# Nanobody designs against a thioesterase domain-containing protein from Actinomycetota

Target sequence: MDINRLHAISDPIERARAMNEALPDGLDKLMKIEFLSVDSKYLLAQMPVAGNNQPFGILHGGANAVLAESMASIAALFLVEPGDRAVGIQVAMTHHASAKSGIVKGEAFLIHAGRSIATYDVKIHNEDNVLSSSGQVICFLKRS

Starting nanobody, numbered sequentially along the chain: EVQLVESGGGLVQAGGSLRLSCVASGITIGKISMAWYRQPPGNERDWVATIGDDVTLYADSVKGRFTVSRDNAKNTLYLQMNSLEPEDTATYYCWDVFRSIWGQGTLVTVSS

Modelled complex:
Amino acid sequence: MDINRLHAISDPIERARAMNEALPDGLDKLMKIEFLSVDSKYLLAQMPVAGNNQPFGILHGGANAVLAESMASIAALFLVEPGDRAVGIQVAMTHHASAKSGIVKGEAFLIHAGRSIATYDVKIHNEDNVLSSSGQVICFLKRS
Amino acid sequence: EVQLVESGGGLVQAGGSLRLSCVASGITIGKISMAWYRQPPGNERDWVATIGDDVTLYADSVKGRFTVSRDNAKNTLYLQMNSLEPEDTATYYCWDVFRSIWGQGTLVTVSS
Repeated sequence: MDINRLHAISDPIERARAMNEALPDGLDKLMKIEFLSVDSKYLLAQMPVAGNNQPFGILHGGANAVLAESMASIAALFLVEPGDRAVGIQVAMTHHASAKSGIVKGEAFLIHAGRSIATYDVKIHNEDNVLSSSGQVICFLKRS
Repeated sequence: EVQLVESGGGLVQAGGSLRLSCVASGITIGKISMAWYRQPPGNERDWVATIGDDVTLYADSVKGRFTVSRDNAKNTLYLQMNSLEPEDTATYYCWDVFRSIWGQGTLVTVSS
């Protein structure tokens, strides 16, 4: 993983492209989460409904929670030095409307960052640009 | 069919100002993330600015001089460029970040 390279990229859109290329195998890849803009204050990502369905065919509410935590924890990596870590410790999401097909758009906004804790608001919109889920993620900043 | 059309480029003296426009059709730009990029002659495209729903981000080289905004009634993205420098000479493109769609570009030439 080229974490030093990712910190050296100042353009959030180029950083997102590099992040997608650098993602290891894991849940984000399985869910086909794609980062579009990566900055510590604001992060944009997308995720398909297809493959992330709940039993009755619409997007799984839990998939929204995974997207939210991934967005916030990735953004929080850029609040700390390349050798440090950021981990999600709480995800709380409210689901407002279904996402039936296509792509959902997720946005994470930094609310507050202290030495050890960062809080992000998250908004997720469906393909019709309707707010489908919103909430907060709290990240722990593990500094050396 | 989504199209982005940039305009407002031209020749300007160093220290001058220009406002670029990007008119969108086939998409409503109101709350989606849009970006400005520029391509200096003979070089790769550089990111300039991104406007999202609640946030605007700028490249360090343009911070304080350029302002991105949008007019939802006209479905138009703007780039106000002040205190222009010869290094700002480039073709400027707007970009729909989510759909990965580019405009045709508008040339800005800043003479010293």

All structures and binding outcomes here are computed predictions, not measurements.

## 1. S33Y

The edit S33Y, in the nanobody's CDR1, is expected to give a weaker binder than the starting design, which is the first reference. Ser33 hydrogen-bonds to the target's Tyr42, whereas the tyrosine design has no reliable docked position. The ring may be too bulky here.

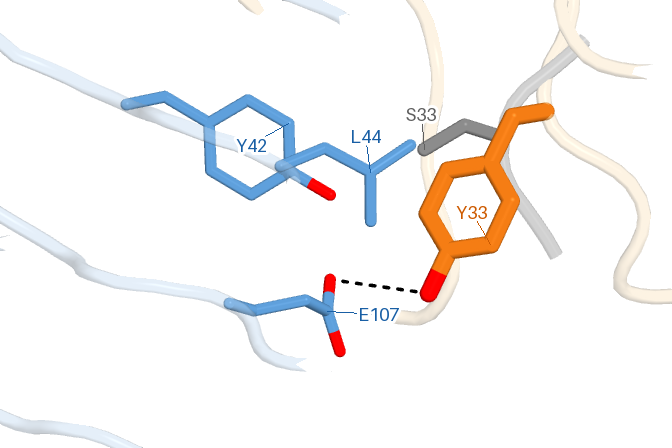
S33Y beside the target's Tyr42, Leu44 and Glu107, with the old side chain gray, the new one orange and target residues blue. The close-ups each come from a single predicted structure, whose polar contacts are dashed; only those that persist from model to model count as bonds in the text.

## 2. A35M, T50S and F98V

Together, A35M, T50S and F98V come out behind in the prediction. In the reference, Ala35 (CDR1) and Thr50 (CDR2) only graze the target's Ile13, while Phe98 (CDR3) rests against its Leu36, Gln46 and Lys105. The new design docks uncertainly, and no single edit can be blamed.

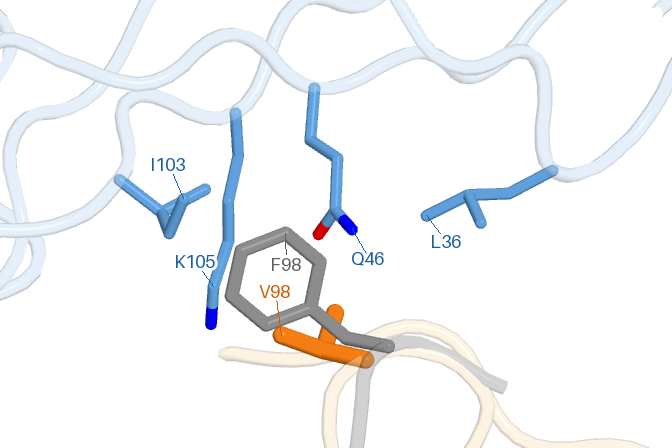
F98V on the earlier pose, with the target's Leu36, Gln46 and Lys105.

## 3. F98R

With F98R alone, a weaker binder is expected. The model cannot place this design with confidence. Arginine replaces a nonpolar ring with a positive charge, which probably suits neither the target's Leu36 nor its positive Lys105.

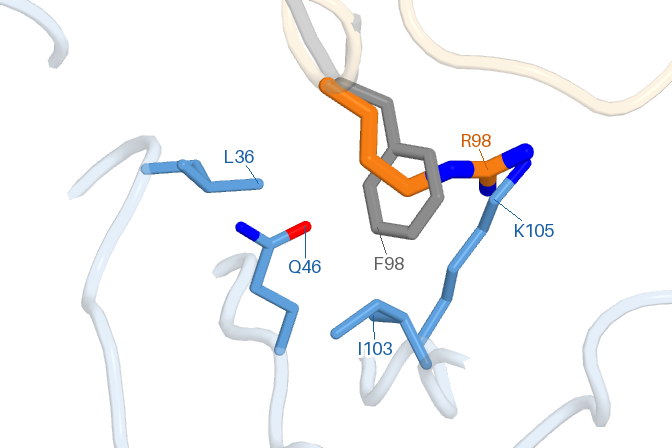
F98R on the earlier pose, near the target's Leu36, Gln46 and Lys105.

## 4. T50K

T50K falls behind the reference in the prediction. Thr50 lies just within reach of the target's Ile13, and with lysine no dependable binding arrangement emerges. A long, charged side chain may be hard to accommodate by this hydrophobic residue.

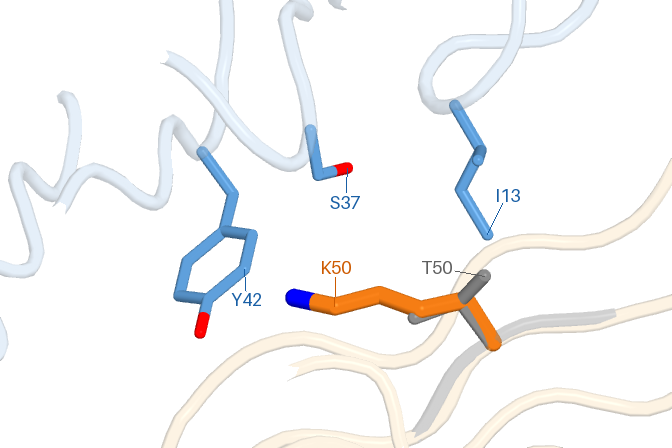
T50K on the earlier pose, with the target's Ile13, Ser37 and Tyr42.

## 5. D54E

The CDR2 edit D54E comes out ahead in the prediction and becomes the reference. Both acids lean on the target's Phe109 and form a salt bridge with its Lys123, so the contacts do not explain the gain. Glutamate's extra methylene may let it reach the lysine more comfortably.

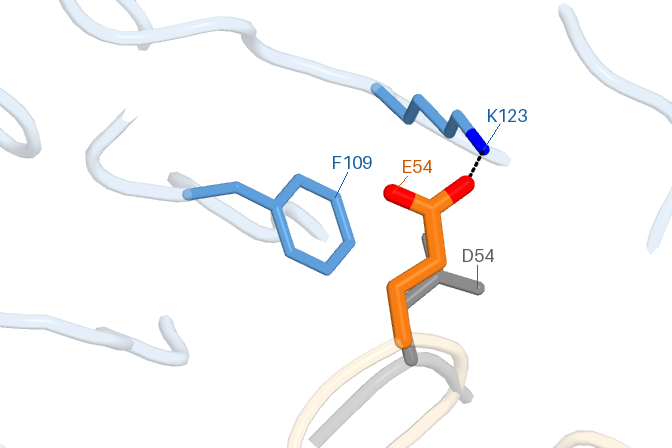
D54E beside the target's Phe109 and Lys123.

## 6. G52N, L57I and W95E

Combining G52N, L57I and W95E leaves predicted binding about level, and the reference stays. The nanobody shifts on the target. In CDR2, Gly52 only skims the target's Tyr42, whereas Asn52 meets Phe109; Ile57 keeps leucine's contact with Lys41 but trades Asp39 for Phe109. In CDR3, Glu95 loses tryptophan's faint touch on Ile13.

Framework residues Tyr37 and Trp47 leave the target's Asp11 for its Ser37 and Asp39, respectively. The nanobody's Ser33 gains a hydrogen bond to Glu107, and its Val55 leaves Tyr42. Gains and losses seem to cancel.

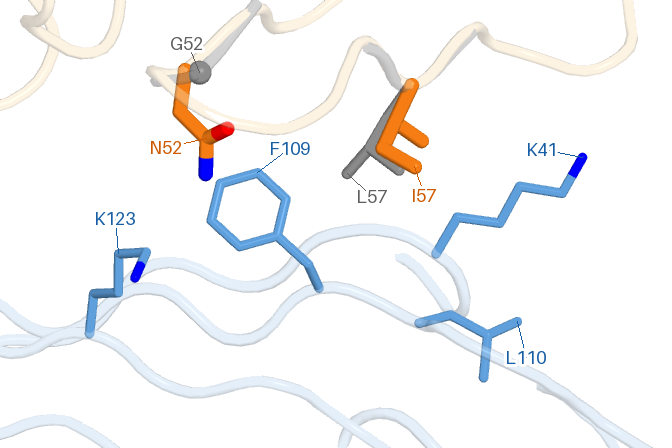
L57I and G52N, with the old binder laid onto the new pose, near the target's Lys41, Phe109 and Lys123.

## 7. G52L, D53Y and E54L

A much weaker binder is expected from G52L, D53Y and E54L together. In the reference, Asp53 and Glu54 both touch the target's Phe109 and pair with its Lys123, though Asp53 lies near the like-charged Glu107. The edits remove both acids and add bulk near the target's Tyr42. Either could explain why the design finds no settled pose.

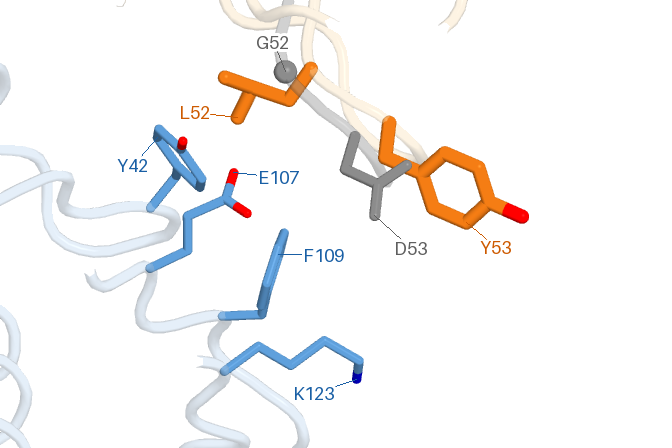
D53Y and G52L among the target's Tyr42, Glu107, Phe109 and Lys123.

## 8. V55L

V55L lands far behind in the prediction. Val55 in CDR2 sits against the target's Tyr42, but the leucine design cannot be docked reliably. Both side chains are hydrophobic, so length or branching is the likely problem.

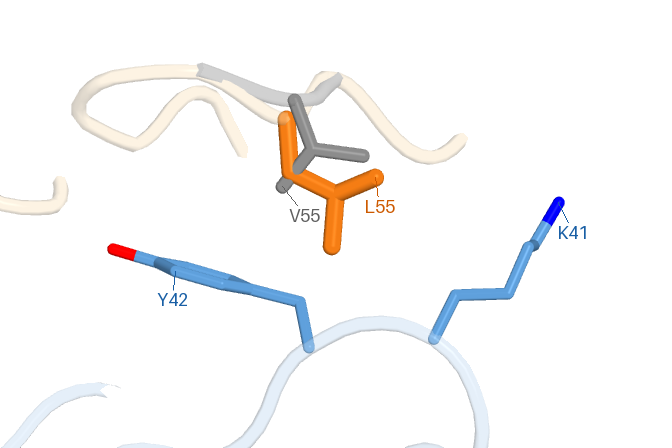
V55L on the earlier pose, beside the target's Lys41 and Tyr42.

## 9. F98H

The F98H design is expected to be a weaker binder. Phe98 covers the target's Leu36, Leu44 and Lys105, while histidine leaves the pose uncertain. Its smaller, more polar ring is probably a poor partner for the leucines.

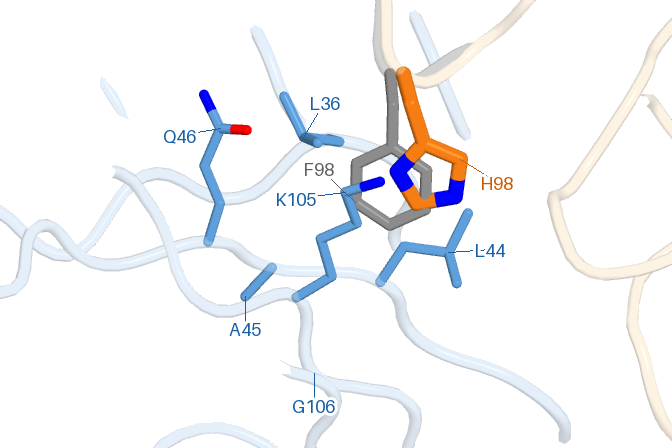
F98H on the earlier pose, with the target's Leu36, Leu44 and Lys105.

## 10. S100K

S100K, in CDR3, comes out far ahead in the prediction and is carried forward. Ser100 has no consistent partner, whereas lysine reaches the target's Glu34 and forms a salt bridge. This added charge pair is the likely source of the gain.

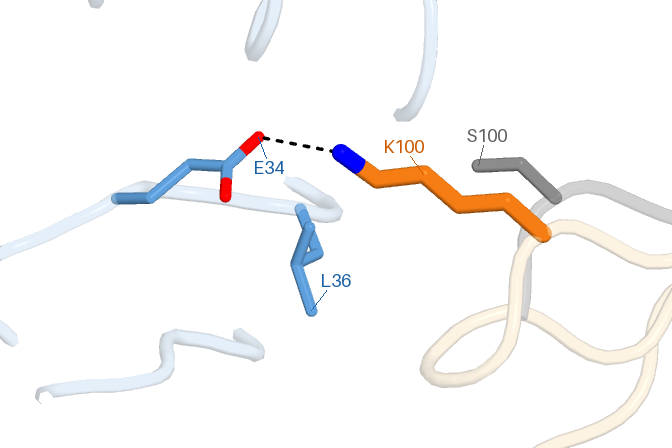
S100K near the target's Glu34 and Leu36.

## 11. F98H with Lys100

On the new reference, F98H again trails in the prediction. This time the design docks, perhaps steadied by Lys100. Histidine keeps the target's Leu36 and Lys105 but loses phenylalanine's contacts with Leu44 and Gln46, suggesting poorer coverage of the patch.

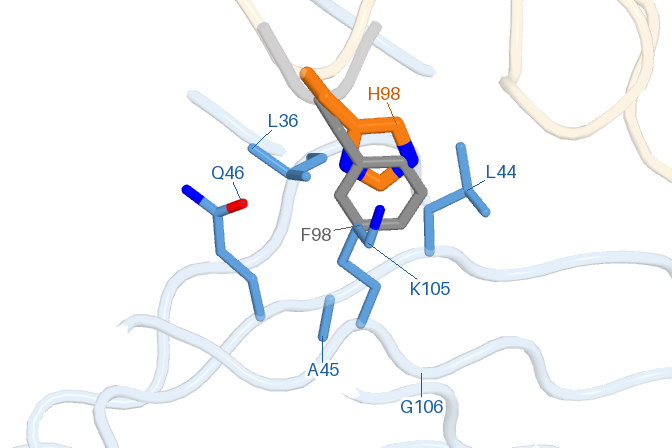
F98H against the target's Leu36, Leu44, Gln46 and Lys105.

## 12. F98L

F98L is expected to bind about as well as the reference and is not kept. Leucine only brushes the target's Leu36, Gln46 and Lys105, and leaves Leu44. The nanobody's Ser33 loses its hydrogen bond to Tyr42, but its Asp53 gains contact with Phe109 and its Val97 with Ile13, which may compensate. An aromatic ring appears dispensable here.

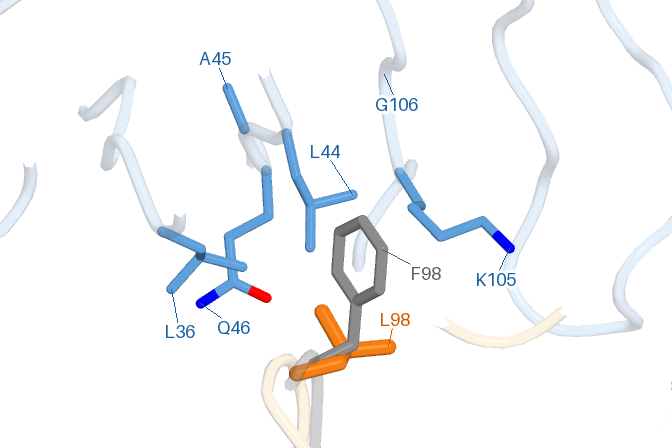
F98L against the target's Leu36, Leu44, Gln46 and Lys105.

## 13. L57Q

The prediction puts L57Q behind the reference. Leu57 lies across the target's Asp39, Lys41 and Tyr42. Glutamine keeps Tyr42 and hydrogen-bonds to Asp39, but loses Lys41. The new bond apparently does not make up for the lost nonpolar packing.

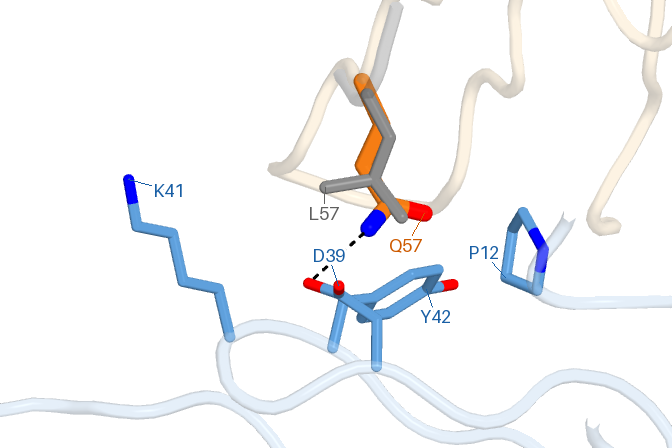
L57Q beside the target's Asp39, Lys41 and Tyr42.

## 14. V97I

V97I, in CDR3, is expected to be a stronger binder and becomes the reference. Isoleucine retains valine's contacts with the target's Leu36 and Leu44 and also reaches Ile13. The added carbon plausibly fills this hydrophobic patch better.

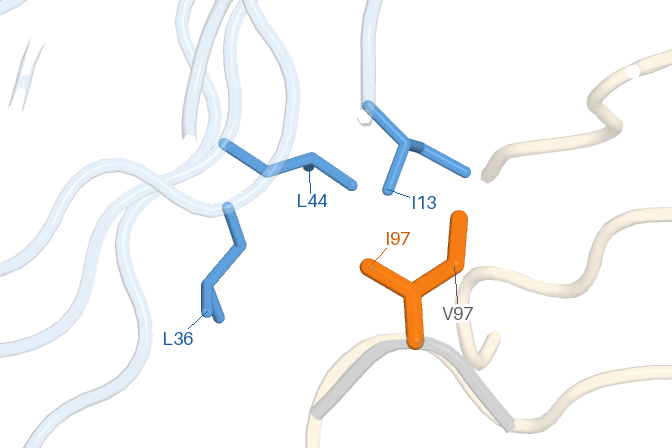
V97I among the target's Ile13, Leu36 and Leu44.

## 15. L57N

With L57N, the design drops far behind in the prediction. Leucine presses against the target's Asp39, which asparagine scarcely reaches, and the nanobody's Asp53 ends up near the negative Glu107. As with glutamine, a polar amide seems a poor substitute for a hydrocarbon here.

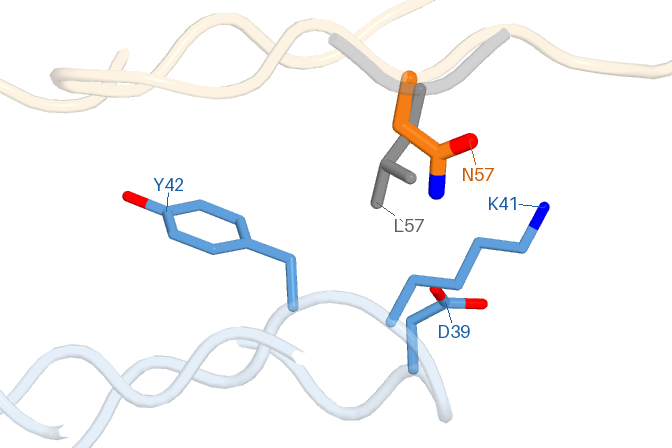
L57N beside the target's Asp39, Lys41 and Tyr42.

## 16. I32N, G52A and F98I

I32N, G52A and F98I together come out ahead in the prediction, and all are carried forward. Asn32 in CDR1 lightly touches the target's Lys105, where Ile32 had no stable contact. Ala52 settles against Tyr42, which glycine only grazed. Ile98 keeps Leu44 and Lys105 but gives up Leu36 and Gln46, and the nanobody's Ser33 loses contact with Leu44. The gain cannot be assigned to any one edit.

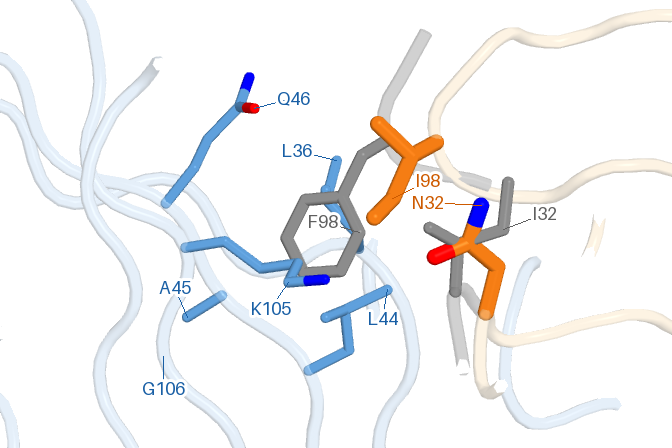
F98I and I32N near the target's Leu36, Leu44, Gln46 and Lys105.

## 17. D53W

Predicted binding is essentially unchanged by D53W, so the reference stands. Asp53 touches the target's Phe109 and forms a salt bridge with Lys123. Tryptophan gives up that charge pair, hydrogen-bonds to Glu107 and spreads over Phe109, Lys123 and His125. The broader contact may only offset what is lost.

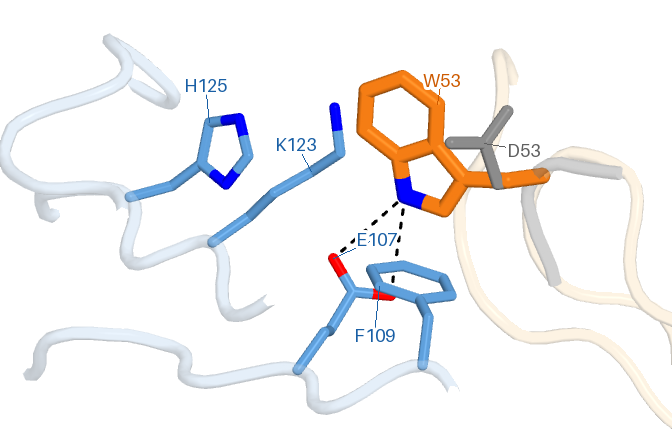
D53W among the target's Glu107, Phe109, Lys123 and His125.

## 18. D53S

D53S is expected to give a stronger binder and is kept. Serine exchanges aspartate's contacts with the target's Phe109 and Lys123 for a hydrogen bond to Glu107, while the nanobody's Glu54 regains contact with Phe109. Tryptophan also bonds to Glu107 without a gain, so serine's small size may matter too.

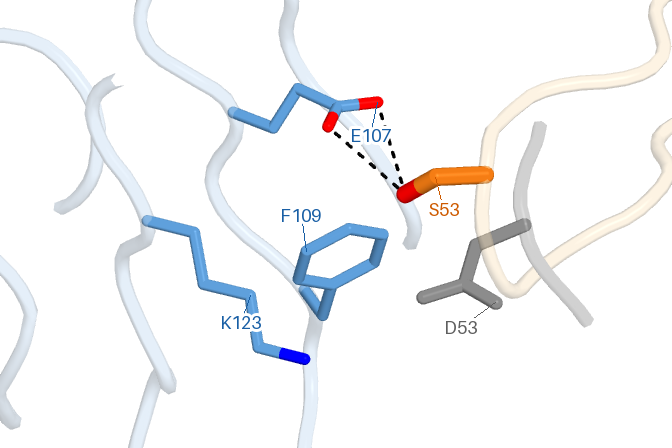
D53S near the target's Glu107, Phe109 and Lys123.

## The resulting design

Design 18 is the best overall, far ahead of the start in the prediction and with a confidently modelled interface. It carries I32N, G52A, D53S, D54E, V97I, F98I and S100K.

Final sequence: EVQLVESGGGLVQAGGSLRLSCVASGITIGKNSMAWYRQPPGNERDWVATIASEVTLYADSVKGRFTVSRDNAKNTLYLQMNSLEPEDTATYYCWDIIRKIWGQGTLVTVSS

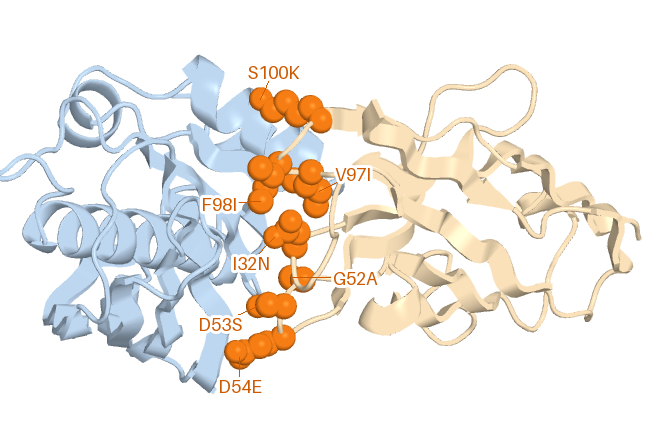
The final complex, with the target pale blue, the nanobody pale orange and side chains that differ from the start as orange spheres.

## What this target wants

The predictions favor nonpolar CDR3 side chains over the target's Ile13, Leu36 and Leu44. Isoleucine suits position 97, while position 98 accepts phenylalanine, leucine or, alongside other edits, isoleucine. Charged partners are favored too: Lys100 for the target's Glu34, and Glu54 for its Lys123. At position 53, a small, neutral hydrogen-bond donor does best facing the target's Glu107.

Around the target's Tyr42, the preferred nanobody residues are compact Ser33 and Val55 and nonpolar Leu57, joined by Ala52, which is not tested alone. Framework Tyr37 and Trp47, never edited, hold the target's stretch from Asp11 to Ile13.

The predictions disfavor tyrosine at nanobody position 33, lysine at 50, leucine at 55, amides at 57, and arginine or histidine at 98.